Student: The target is a Bacillales protein called Bacteriocin-protection, YdeI or OmpD-Associated.

Target sequence, possibly a single domain: MKFSRMVKLDDIYIIVGLKQQTVRKKSTASSQRVKDYIDDIPKIEEDLADVPKELAFYQSLTSGYKKDWARYVYSAKQEATREKRRQEMKEILSLGFKTKELYRQGK

Starting nanobody: QVQLVESGGGLVQPGGRLRLSCAASGFTFSRGFFQWYRQSPGTERELVAAISASGKYADYGDSVKGRFTISRDNAKTTVYLEMNSLKPEDTATYYCSADVSLREYWGRGTQVTVSS

Folding the sequences together gives this model.
């Protein structure tokens, strides 16, 4: 039996579901790898160009935290949502938090 | 205190037009991400349109693309929804929503009814 993976909360991912029961001719759920968004990190750095202090803080983060921000922004498909998430990111980084979830917990 | 006040709803015939307004106060308007949602009785709330804080990007639900246009006027601190080619299925209460400074705010809604 194959289970979906769960990602721990301090990395902020929760997955699901689990479920599908099937085994398919070729498993579609298991064939879709979780995109790690590493190629979007340079885009995040461009997005932070107008806030140099926040950019420097972002650049000091571990690769996991950098990818988390890239996922938060670029997993959104709509550009208005991406712009909203960039603004949220700038604000949270300006407060010294490494992730949105840490901000929510530690305000 | 943050306020979002929608207006401009009403009764209109199929094929008609309306413009909804969302007057915003109590926060820095230019930092707000605004959305219009709608809800009919017995259904879940549906995203209709969104506009980014810069105004550069607007997104639309599939059922309203090409018929509705969201816009904002920072000088009047107001967001608009221009609604053209209205259909009976557009009948709903329309809500303005703003996300700003990591908080979400909602107006009380304005009724739009499209009927012969």

Tutor: All the structures and binding outcomes here are computed predictions rather than measurements.

Student: The first trial changes the binder's Y to W at position 57. What happens?

Tutor: It ranks worse than the start. Y57, in CDR2, rests against the target's E79, A80 and E83, whereas the variant has no reliable placement. The larger ring may fit poorly in this version of the loop.

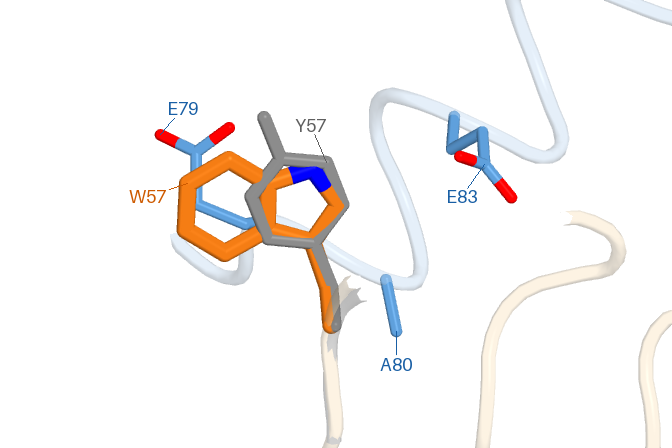
Y to W at position 57, with the old side chain gray, the new one orange and target E79, A80 and E83 blue. The close-ups each come from a single predicted structure, whose polar contacts are dashed; the description keeps to bonds found in a majority of the models.

Student: What about S to N at position 52, A to S at position 53 and Y to I at position 57 together?

Tutor: This is a better predicted binder and becomes the running best. N52 keeps the hydrogen bond S52 makes to target E83, though not its packing. Where the A53 backbone bonds to E83, S53 bonds to target Q87 through both backbone and side chain. I57 gives up the tyrosine's contacts.

The binder also shifts: in CDR1, R31 gains a backbone hydrogen bond to Q87 and F33 trades target A80 for E83 and Q87, while binder S54 lets go of E83. Engaging Q87 may be the benefit, but no single substitution can take the credit.

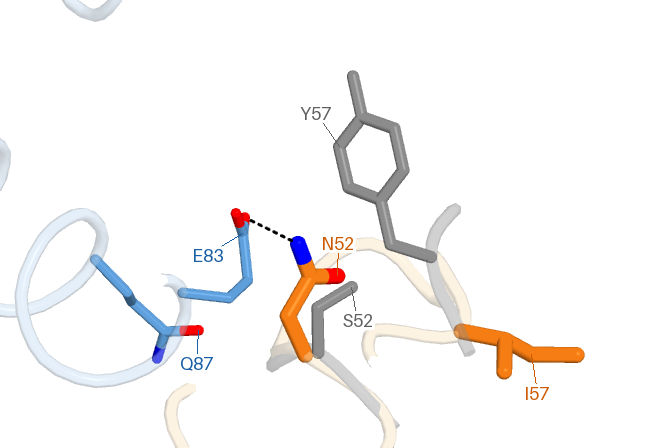
S to N at position 52 and Y to I at position 57, with target E83 and Q87.

Student: Building on those three, N to D at position 52?

Tutor: Predicted affinity decreases sharply. N52 hydrogen-bonds to target E83, and with D52 no dependable complex emerges. Aspartate lacks the amide's donor group and probably repels the glutamate.

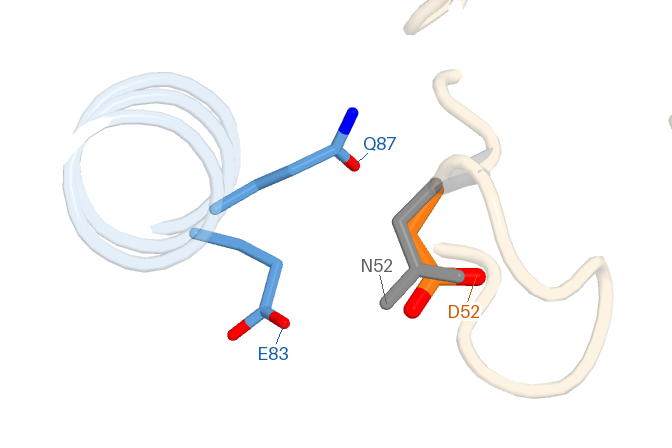
N to D at position 52, with target E83 and Q87.

Student: And reverting S to A at position 53?

Tutor: That ranks far worse, leaving the binding mode uncertain. Alanine removes the hydroxyl that bonds to target Q87, suggesting that the shifted loop relies on a side chain able to engage that glutamine.

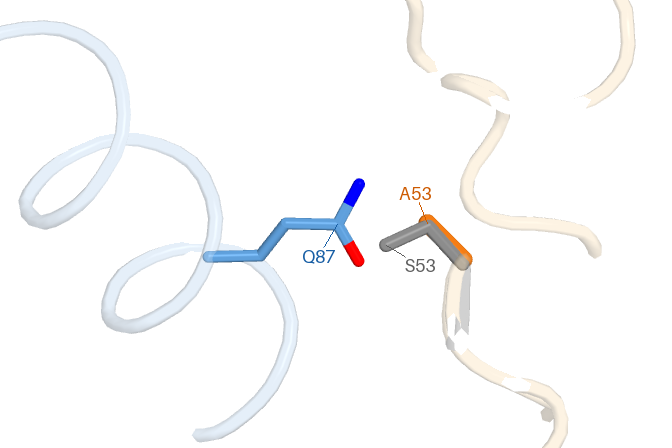
S to A at position 53, with target Q87.

Student: How does A to L at position 50 fare?

Tutor: It is predicted to be very harmful. Binder A50 only grazes target A80, and the leucine variant cannot be placed with confidence. There may be too little room for a bigger side chain.

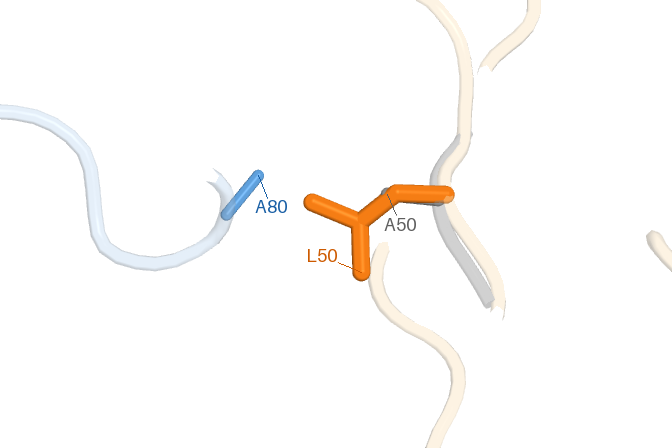
A to L at position 50, with target A80.

Student: Suppose a trial combines R to T at position 31, N to S at position 52 and S to R at position 101?

Tutor: The result is a much poorer predicted binder, with no settled orientation. In the running best, R31's backbone bonds to target Q87, N52 bonds to target E83, and S101, in CDR3, brushes target E91 and Y103. Disturbed hydrogen bonds or crowding by the new arginine could each be responsible.

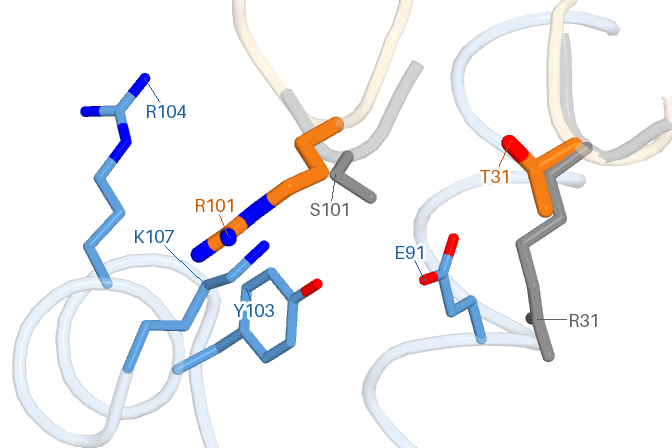
S to R at position 101 and R to T at position 31, with target E91, Y103, R104 and K107.

Student: What of F to A at position 33 with L to E at position 102?

Tutor: The pair is expected to reduce affinity greatly, and gives no trustworthy complex. F33 lies against target E83, K84 and Q87, while L102 nestles among target E88, I92, K100, Y103 and R104. Removing the ring and putting a charge in place of leucine probably sacrifices nonpolar packing, though their effects cannot be separated.

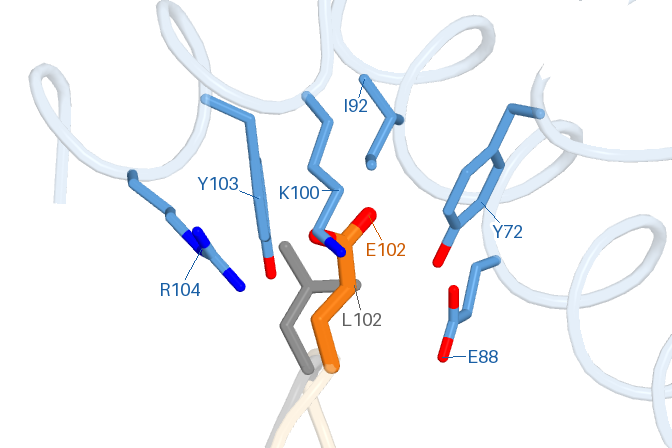
L to E at position 102, with target E88, I92, K100, Y103 and R104.

Student: And G to S at position 32 with S to T at position 53?

Tutor: This ranks far worse, and its placement is unclear. G32 lightly touches target Q87, the residue S53 bonds to. Threonine keeps a hydroxyl, but both substitutions add bulk, so either might crowd that spot.

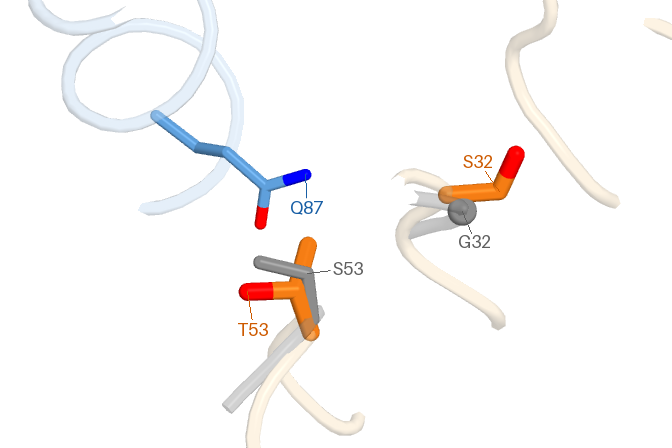
S to T at position 53 and G to S at position 32, with target Q87.

Student: What does R to D at position 103 of the binder do?

Tutor: Predicted affinity increases greatly, making this the running best. R103, in CDR3, has no steady partner on the target, but D103 forms a salt bridge with target K107 as the binder repositions. Reversing the charge plausibly suits the nearby lysine.

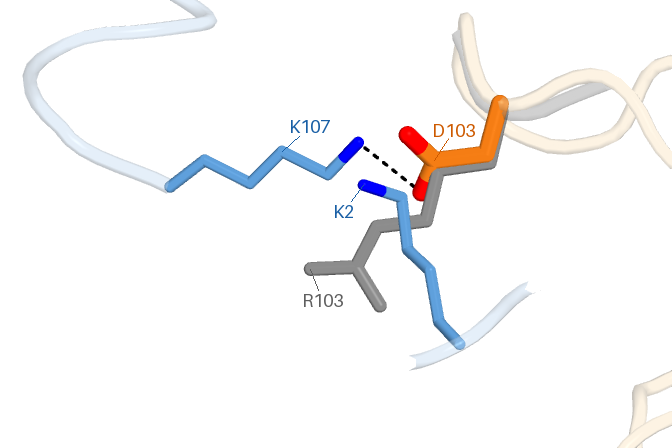
R to D at position 103, with target K2 and K107.

Student: From there, I to Y at position 57 with D to E at position 103?

Tutor: It is a far poorer predicted binder, without a reliable docking arrangement. I57 has no lasting contact to lose, whereas D103 pairs with target K107. Glutamate's extra length might spoil that pairing, or tyrosine might no longer suit the loop.

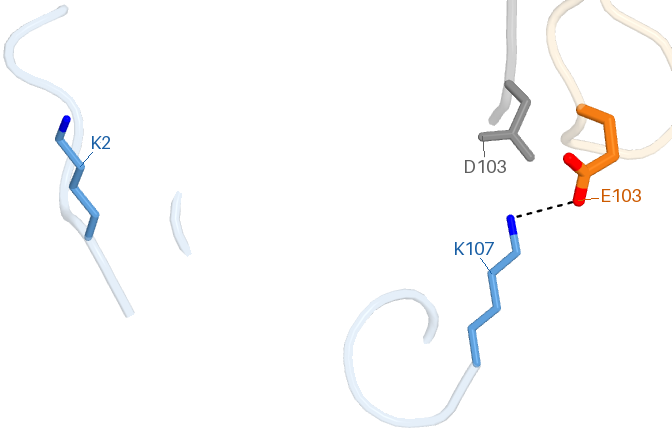
D to E at position 103, with target K2 and K107.

Student: What about D to G at position 103 alone?

Tutor: That is predicted to be very harmful, and the complex becomes uncertain. Glycine cannot form the salt bridge to target K107 and may also loosen CDR3.

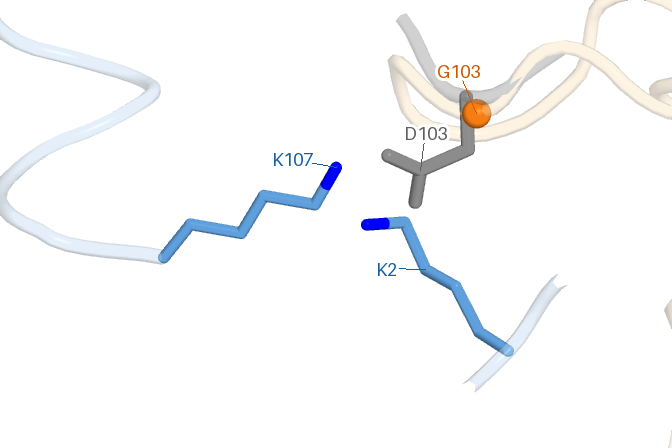
D to G at position 103, with target K2 and K107.

Student: How about N to F at position 52?

Tutor: Predicted affinity decreases steeply, with no convincing placement. Phenylalanine's side chain cannot replace the hydrogen bond to target E83, and its ring may be too bulky here.

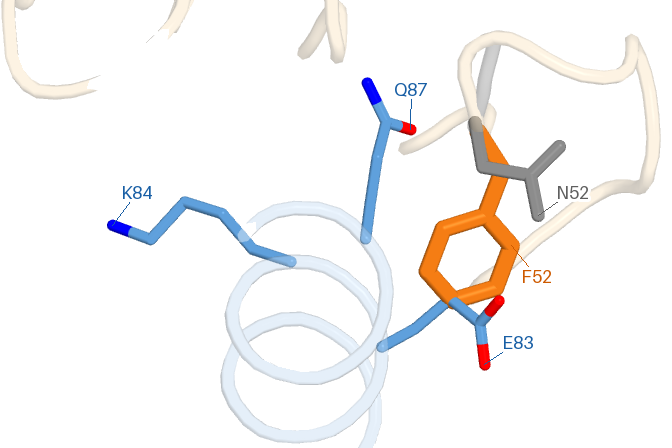
N to F at position 52, with target E83, K84 and Q87.

Student: And L to D at position 102?

Tutor: It ranks far worse and lacks a well-defined binding mode. L102 sits against target E88, K100, Y103 and R104. Three of these are charged, but their carbon stems offer nonpolar surface, which a short aspartate would probably cover poorly while also repelling E88.

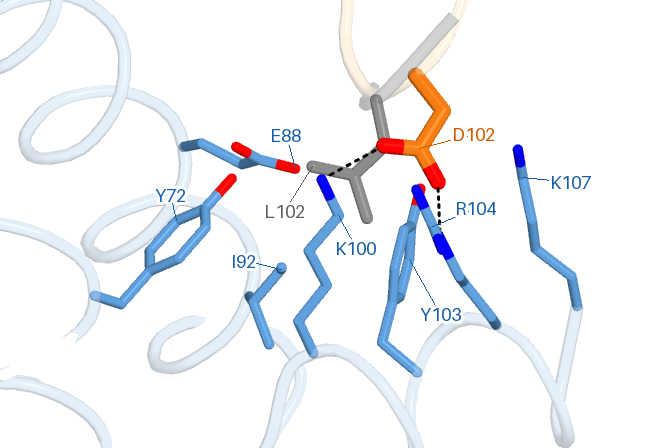
L to D at position 102, with target E88, I92, K100, Y103 and R104.

Student: What happens with I to W at position 57?

Tutor: This is expected to enhance affinity, and it becomes the running best. Unlike I57, W57 lies against target E79, A80 and E83. The binder shifts, and its K56 and A58 lose their contacts with E83, including K56's salt bridge, so the ring's packing apparently outweighs those losses. Tryptophan ranks worse here in the first trial, which suggests that its value depends on what it replaces and on the surrounding design.

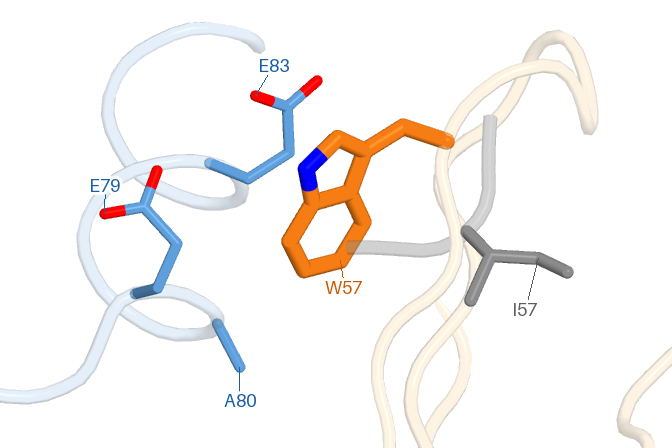
I to W at position 57, with target E79, A80 and E83.

Student: Keeping W57, what about S to N at position 53 with S to G at position 101?

Tutor: The pair is predicted to be helpful and is carried forward. N53 keeps the backbone hydrogen bond to target Q87 and replaces serine's side-chain bond with packing. S101 by now hydrogen-bonds to target E91, whereas G101 only skims target E88, E91 and Y103. With hydrogen bonds lost, the contacts do not readily explain the gain.

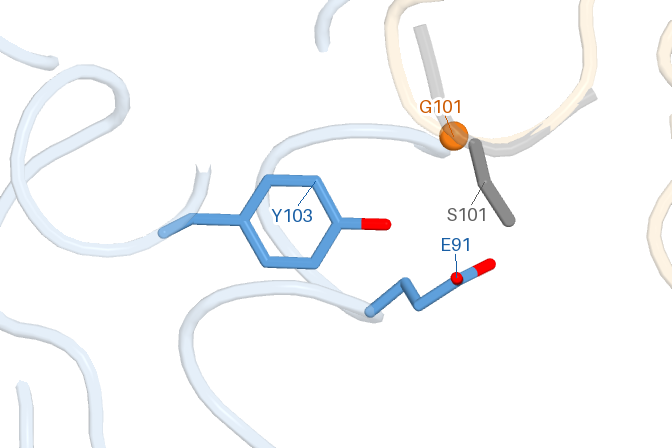
S to G at position 101, with target E91 and Y103.

Student: And D to W at position 99 with L to H at position 102?

Tutor: That makes a much poorer predicted binder, in a shifted position. W99 leans on target K84, as D99 does. H102 retains target K100, Y103 and R104 but loses leucine's contacts with E88 and I92. That loss may matter, although the bulky W99 could also contribute.

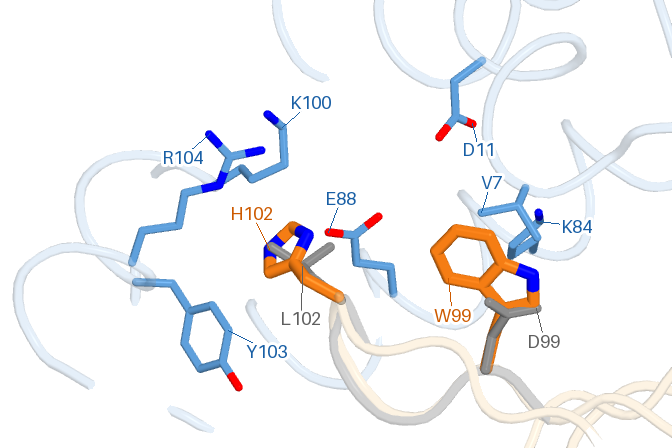
L to H at position 102 and D to W at position 99, with target K84, E88, K100, Y103 and R104.

Student: Which design is best overall?

Tutor: The one carrying N52, N53, W57, G101 and D103. It ranks far better than the start, and its interface is predicted with confidence.

Its sequence: QVQLVESGGGLVQPGGRLRLSCAASGFTFSRGFFQWYRQSPGTERELVAAINNSGKWADYGDSVKGRFTISRDNAKTTVYLEMNSLKPEDTATYYCSADVGLDEYWGRGTQVTVSS

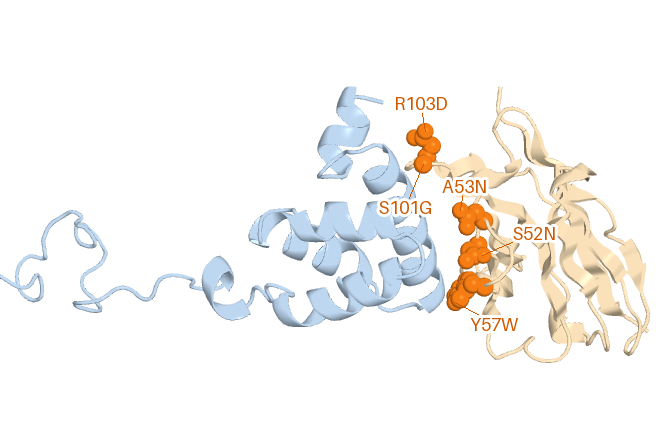
The whole final complex, with the target pale blue, the binder pale orange and side chains that differ from the start as orange spheres.

Student: So what does this target want from a binder?

Tutor: The predictions favor aromatic and nonpolar side chains against its helices: binder F33 on target E83, K84 and Q87; binder L102 on target E88, I92, K100, Y103 and R104; and, once the other loop residues suit it, binder W57 on target E79, A80 and E83. Binder D99 adds packing against target K84.

They also favor well-placed polar groups. Binder N52 offers a compact hydrogen-bond donor to target E83, the backbones of binder R31 and N53 bond to target Q87, and R31 forms a salt bridge with target E91. Aspartate is preferred at binder position 103, where it pairs with target K107 when introduced, although that bridge is not among the final design's main contacts.

On the binder, the predictions argue against an acid or a large ring at 52, an acid at 102, leucine at 50, a return to alanine at 53 and glycine at 103.